A nanobody against a bacterial carboxymuconolactone decarboxylase-like protein

The surface this nanobody covered on its target, a bacterial carboxymuconolactone decarboxylase-like domain-containing protein, was mostly an acidic helical face, with a loop alongside. All the structures and binding outcomes described here were computed, not measured.

Target sequence: MQRFTEAVEAQGLERSLVELVKIRASQVNGCAYCIDMHVLDAEAYGESHQRMHALAAWRETPFFTARERAALAYAEAATRLDHDEIDATLAVAQDHFTEDELVRLAWVVAMINTWNRVAISARATPGHHTPRARS

Starting nanobody: QVQLQESGGGLVQAGGSLRLSCAASGITGRIVLMAWYRQTPGKQRERIAIITHRGKKRYVDSVKGRFTISRDDAKNTMYLQMNSLIPEDTAVYYCNLYLEDGGWIESFWGRGTQVTVSS

Numbering runs sequentially along each chain, without an antibody scheme. In the starting model, the binder's CDR1, CDR2 and framework residues Tyr37 and Arg47 met the helix between target Asp84 and Asp95, while CDR3 also reached the loop at target Arg59 and Glu60. Every change was to the binder, and each variant was compared with the template, the best design up to then.

The first variant had two CDR3 changes: phenylalanine in place of Tyr98, which lay against target Ala88, and arginine in place of Gly103, which grazed target Trp58 and Arg69. Predicted binding improved, and this became the template. Phe98 added contact with target Asp84, while Arg103 made a backbone hydrogen bond to target Arg59 and a salt bridge to Glu60. Either change could have been responsible.

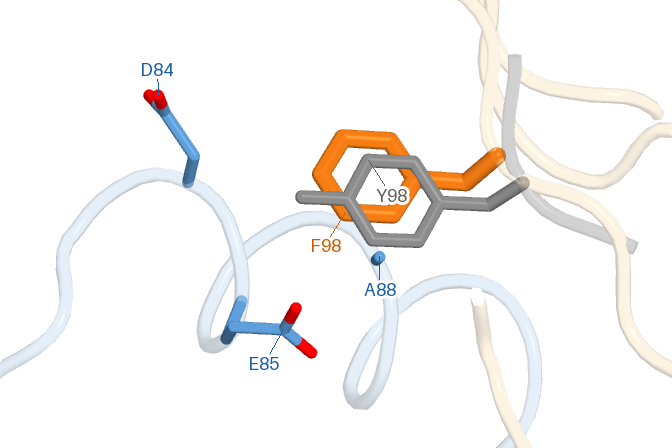
Phenylalanine in place of Tyr98 near target Asp84, Glu85 and Ala88, with the old side chain gray, the new one orange and target residues blue. Here and below, any dashes link polar atoms that lie close in one sampled model; a bond that most other predictions lack is treated as absent in the text.

Next came aspartate in place of CDR1 Leu33 and asparagine in place of CDR2 Arg58, both contacts of target Asp87, with isoleucine for Phe98 and aspartate for Glu100, which touched target Val92. The computed result was a large loss, with no reliable pose. Adding an acid and removing a base beside target Asp87 plausibly contributed.

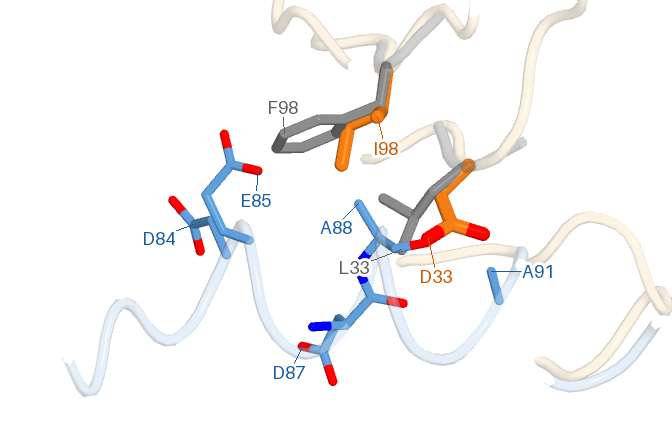
Isoleucine for Phe98 and aspartate for Leu33, overlaid on the earlier pose near target Asp84, Asp87 and Ala88.

Another binder carried phenylalanine in place of both Leu33, against target Asp87, and CDR2 Lys56, which skimmed target Gln94. It was predicted to stick far less well than the template. Phe33 touched target Asp87 and Ala88, and Phe56 found no stable partner. These contacts did not explain so large a drop.

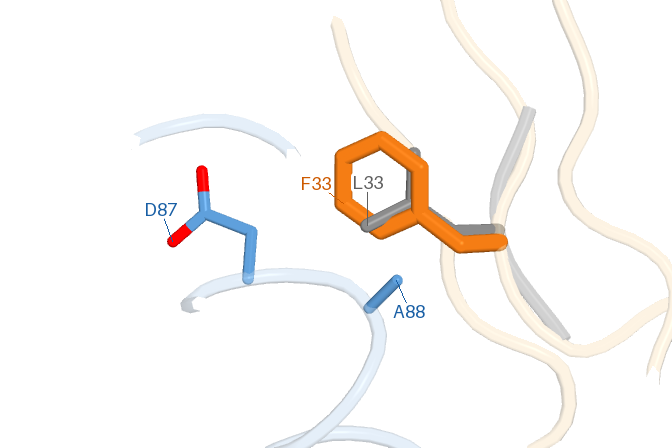
Phenylalanine in place of Leu33 beside target Asp87 and Ala88.

With isoleucine in place of Leu33 and glutamine in place of Arg58, both at target Asp87, modelled binding got worse. Ile33 reached target Ala88 and Ala91 too, but Gln58 held nothing and binder Ile105 left target Val92. The missing salt bridge to target Asp87 may have outweighed the added packing.

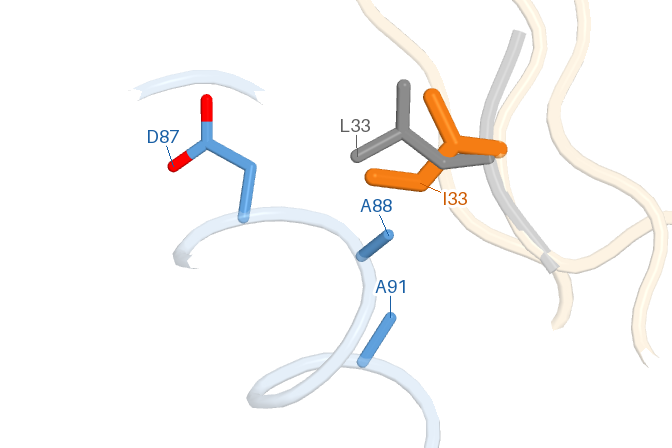
Isoleucine in place of Leu33 beside target Asp87, Ala88 and Ala91.

Glutamine in place of Arg58 was then paired with proline in place of CDR3 Ile105, which rested on target Ala88, Thr89 and Val92. The prediction fell far below the template and gave no dependable placement. Besides the missing charge, proline may have distorted the loop and withdrawn hydrophobic cover.

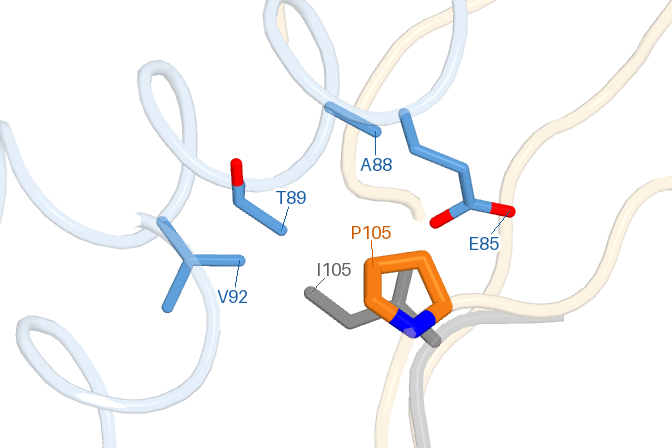
Proline in place of Ile105, overlaid on the earlier pose near target Ala88, Thr89 and Val92.

The next binder had histidine in place of CDR2 Arg54, which touched target Gln94 and paired with Asp95, and aspartate in place of Gly102, whose backbone bonded to target Arg69. It was expected to bind about as well as the template, which was kept. His54 retained both partners, now hydrogen-bonding to target Asp95, and Asp102 preserved the backbone bond, probably explaining the tolerance.

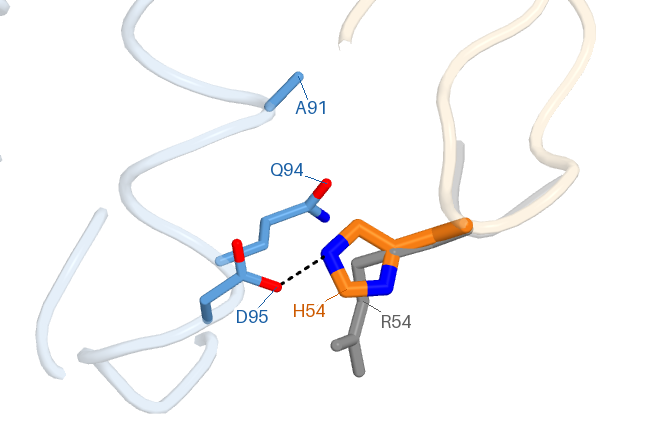
Histidine in place of Arg54 near target Ala91, Gln94 and Asp95.

When tyrosine stood in place of both Arg58 and Arg103, the partners of target Asp87 and Glu60 respectively, predicted binding worsened sharply. Tyr58 made no lasting contact, and Tyr103 only brushed target Arg59 and Arg69. Giving up these salt bridges without replacement was the likely cost.

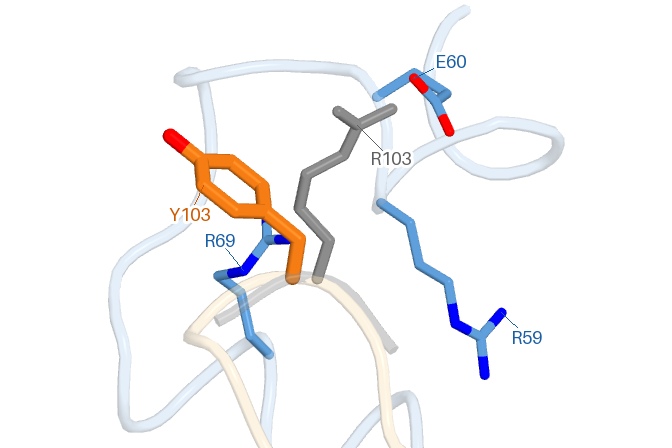
Tyrosine in place of Arg103 near target Arg59, Glu60 and Arg69.

Tyrosine in place of CDR2 His53, which lay on target Ala91 and hydrogen-bonded to Asp95, came with asparagine in place of Arg58. The computed outcome was a heavy loss, and the pose was uncertain. Since every variant replacing Arg58 had suffered, the tyrosine could not be singled out.

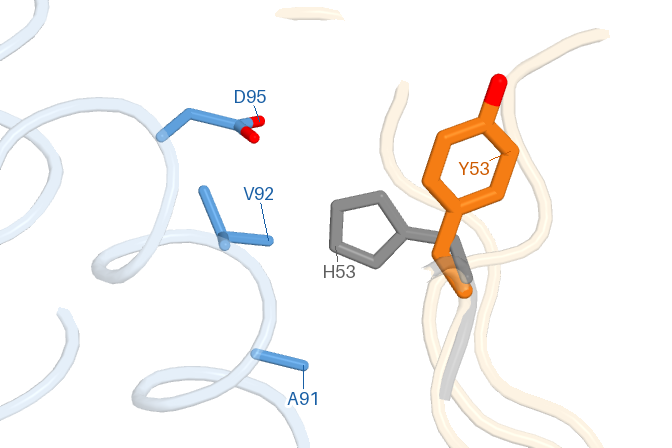
Tyrosine in place of His53 near target Ala91, Val92 and Asp95.

Another binder had arginine in place of Gly102, at target Arg69, and glycine in place of Arg103, at target Arg59 and Glu60. It also had threonine for Met34 and arginine for Glu106, neither previously in steady contact. It was predicted to roughly match the template and was not adopted. Both backbone bonds survived, and positions 34 and 106 stayed unengaged. Binder Trp104 gained a hydrogen bond to target Glu60, perhaps offsetting the lost salt bridge, though Ile105 slipped off target Thr89 and Val92.

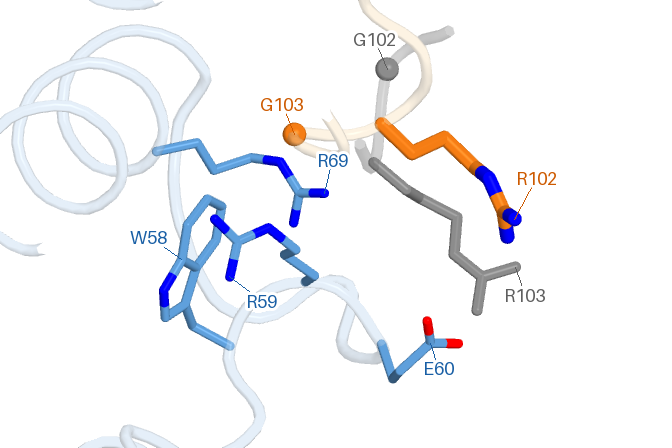
Glycine for Arg103 and arginine for Gly102 near target Arg59, Glu60 and Arg69.

With glycine in place of Phe98, which covered target Asp84 and Ala88, and glutamine in place of Glu100, against target Val92, modelled binding dropped steeply. No trustworthy pose emerged. Removing the ring may have left a gap over the helix, though glutamine's share was unknown.

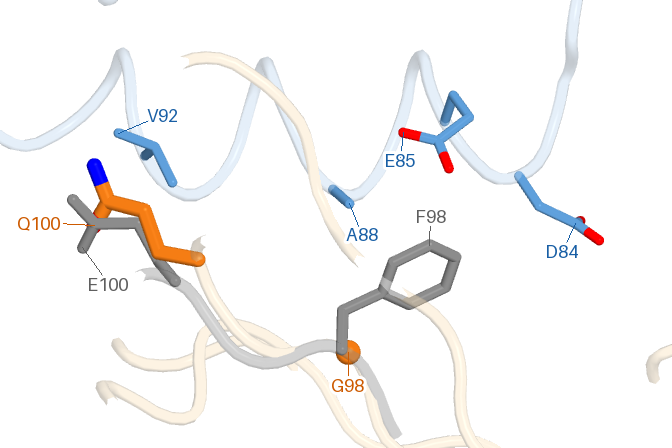
Glycine for Phe98 and glutamine for Glu100, overlaid on the earlier pose near target Asp84, Ala88 and Val92.

The following variant had glutamate in place of CDR1 Arg30, paired with target Asp95, and phenylalanine in place of Trp104, against target Arg59. It also put arginine for Phe98 and lysine for Ile105, both over target Ala88. The result was a large predicted loss, without a credible pose. Burying charges on that nonpolar patch was a plausible cause.

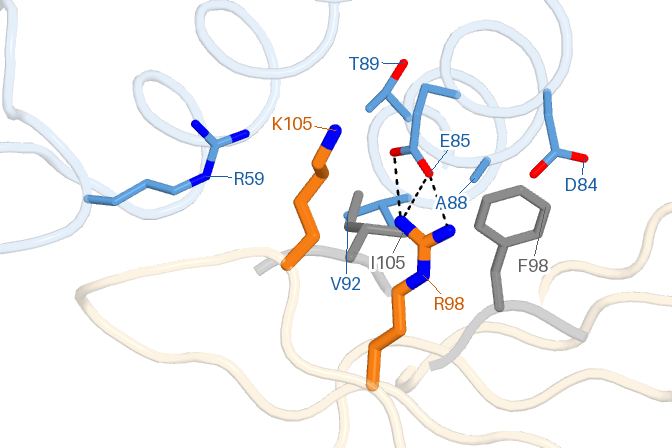
Lysine for Ile105 and arginine for Phe98 near target Ala88, Thr89 and Val92.

Asparagine in place of Leu33, at target Asp87, and glutamine in place of Thr52, on target Ala91, were combined with glycine for Arg54, at target Gln94 and Asp95, and tyrosine for Phe98. This binder was expected to hold far more weakly and could not be placed reliably. Tyr98 had been accommodated at the start, so suspicion fell on the other changes.

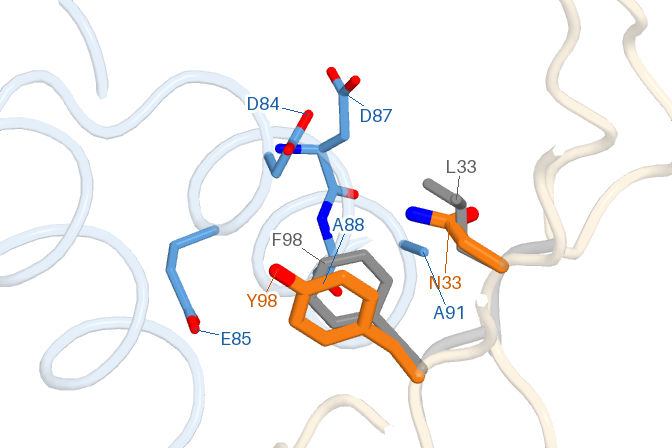
Tyrosine for Phe98 and asparagine for Leu33 near target Asp84, Asp87 and Ala88.

With isoleucine in place of Arg30 and tyrosine in place of Leu33, which met target Asp95 and Asp87 respectively, computed binding became much worse. The model settled on no convincing pose. As with phenylalanine, a ring may have been too bulky at position 33, though neither was tested alone.

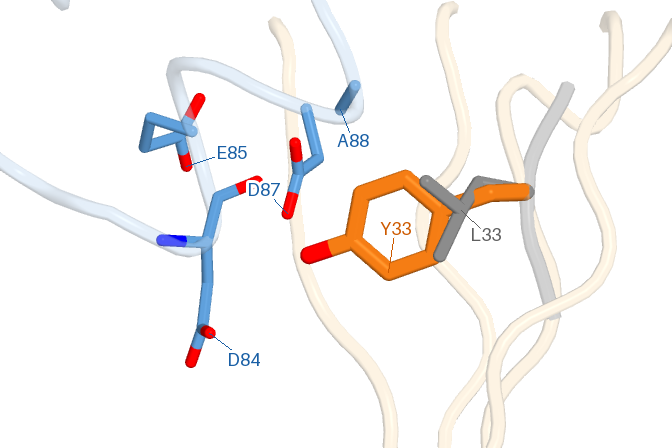
Tyrosine in place of Leu33, overlaid on the earlier pose near target Asp84, Asp87 and Ala88.

Tyrosine then went in place of both Phe98, over target Asp84 and Ala88, and Trp104, against target Arg59. The result was a predicted gain, making this the template. Tyr98 kept only target Ala88, whereas Tyr104 lay against target Arg59 and Glu60 and hydrogen-bonded to the latter. That better grip on the loop seemed the likelier source of the gain.

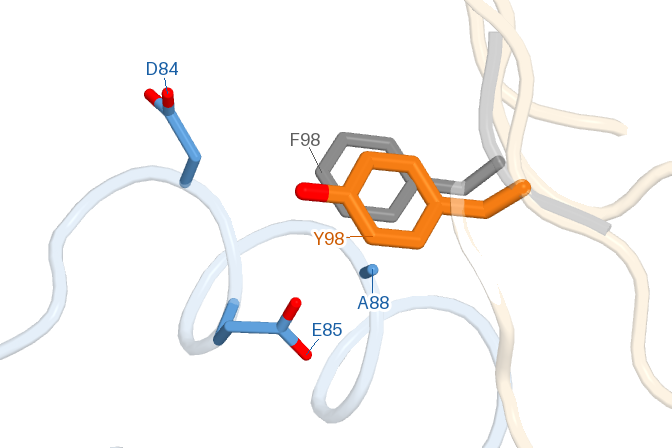
Tyrosine in place of Phe98 near target Asp84, Glu85 and Ala88.

The next binder had arginine in place of CDR2 Ile50, against target Asp87, and phenylalanine in place of Ile105, on target Thr89 and Val92. It also had arginine for Gly102, at target Arg69, and glycine for Arg103, at target Glu60. It was predicted to stick better and became the template. Arg50 took over the salt bridge to target Asp87 from binder Arg58, and Phe105 spread across target Glu85, Ala88, Thr89 and Val92. Positions 102 and 103 made backbone bonds. Their swap had appeared in a neutral variant, so Arg50 and Phe105 were the likelier contributors.

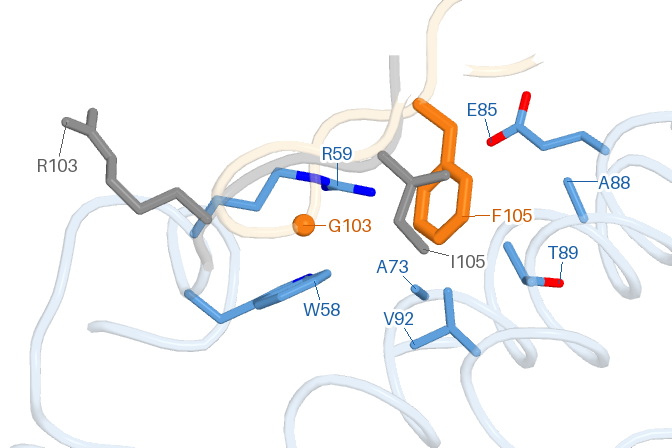
Phenylalanine for Ile105 and glycine for Arg103 near target Arg59, Glu85, Ala88, Thr89 and Val92.

With glutamate in place of Arg30, the partner of target Asp95, and tyrosine in place of Phe105, on the patch around target Ala88, modelled binding stayed about level, and the template stood. Glu30 lost contact, while Tyr105 kept the patch and added target Ala73. Either both changes were mild or they cancelled.

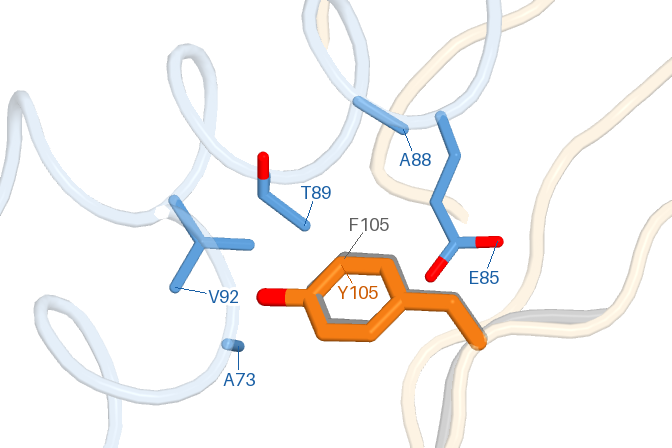
Tyrosine in place of Phe105 near target Ala73, Ala88, Thr89 and Val92.

Isoleucine in place of Arg50 and asparagine in place of Lys56, then paired with target Asp87 and Glu99 respectively, came with tryptophan for Tyr104, bonded to target Glu60, and leucine for Phe105 on the helix. The outcome was a predicted loss. Binder Arg58 resumed its bridge to target Asp87 and Asn56 bonded to target Gln94, but Trp104 lacked the hydrogen bond and Leu105 touched only target Ala88. The thinner CDR3 contacts probably contributed.

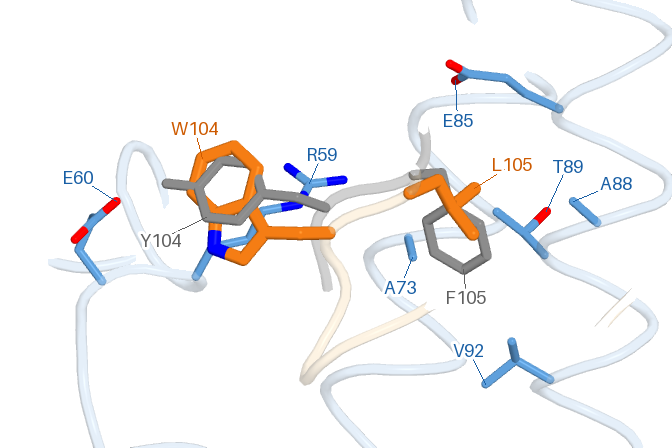
Leucine for Phe105 and tryptophan for Tyr104 near target Arg59, Glu60, Ala88 and Val92.

The best design was therefore the template carrying Arg50, Arg102, Tyr104 and Phe105, its only differences from the start. It was predicted to bind far better than the starting nanobody, with a confidently modelled interface.

Final sequence: QVQLQESGGGLVQAGGSLRLSCAASGITGRIVLMAWYRQTPGKQRERIARITHRGKKRYVDSVKGRFTISRDDAKNTMYLQMNSLIPEDTAVYYCNLYLEDRGYFESFWGRGTQVTVSS

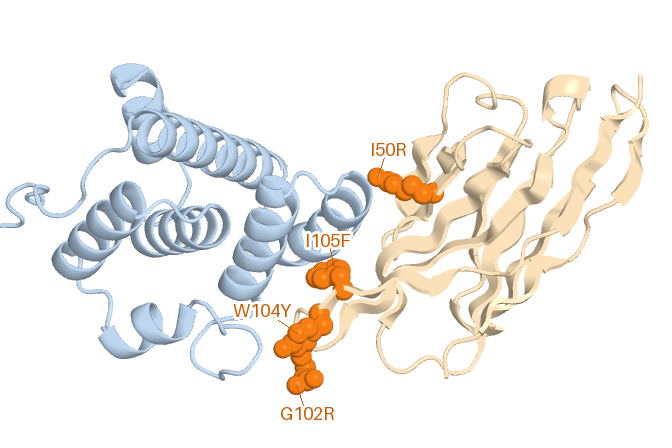
The final complex, with the target pale blue, the binder pale orange and side chains differing from the start as orange spheres.

The predictions favored a binder that meets this target's acids with positive or hydrogen-bonding side chains: Tyr37 and Arg47 at target Asp84, Arg47 and Arg50 at target Asp87, and His53 and Arg54 at target Asp95, where Arg30 seemed less essential. Over the patch formed by target Ala88, Thr89 and Val92, they favored aromatic rings at binder positions 98 and 105, with leucine kept at 33. At the target's loop they favored Tyr104 bonding to Glu60, while positions 102 and 103 could work through their backbones. They disfavored variants that replaced Leu33, removed Arg58 without another arginine to serve target Asp87, or put charge, glycine or proline over the nonpolar patch. Because changes always came in groups, each of these preferences remains an inference.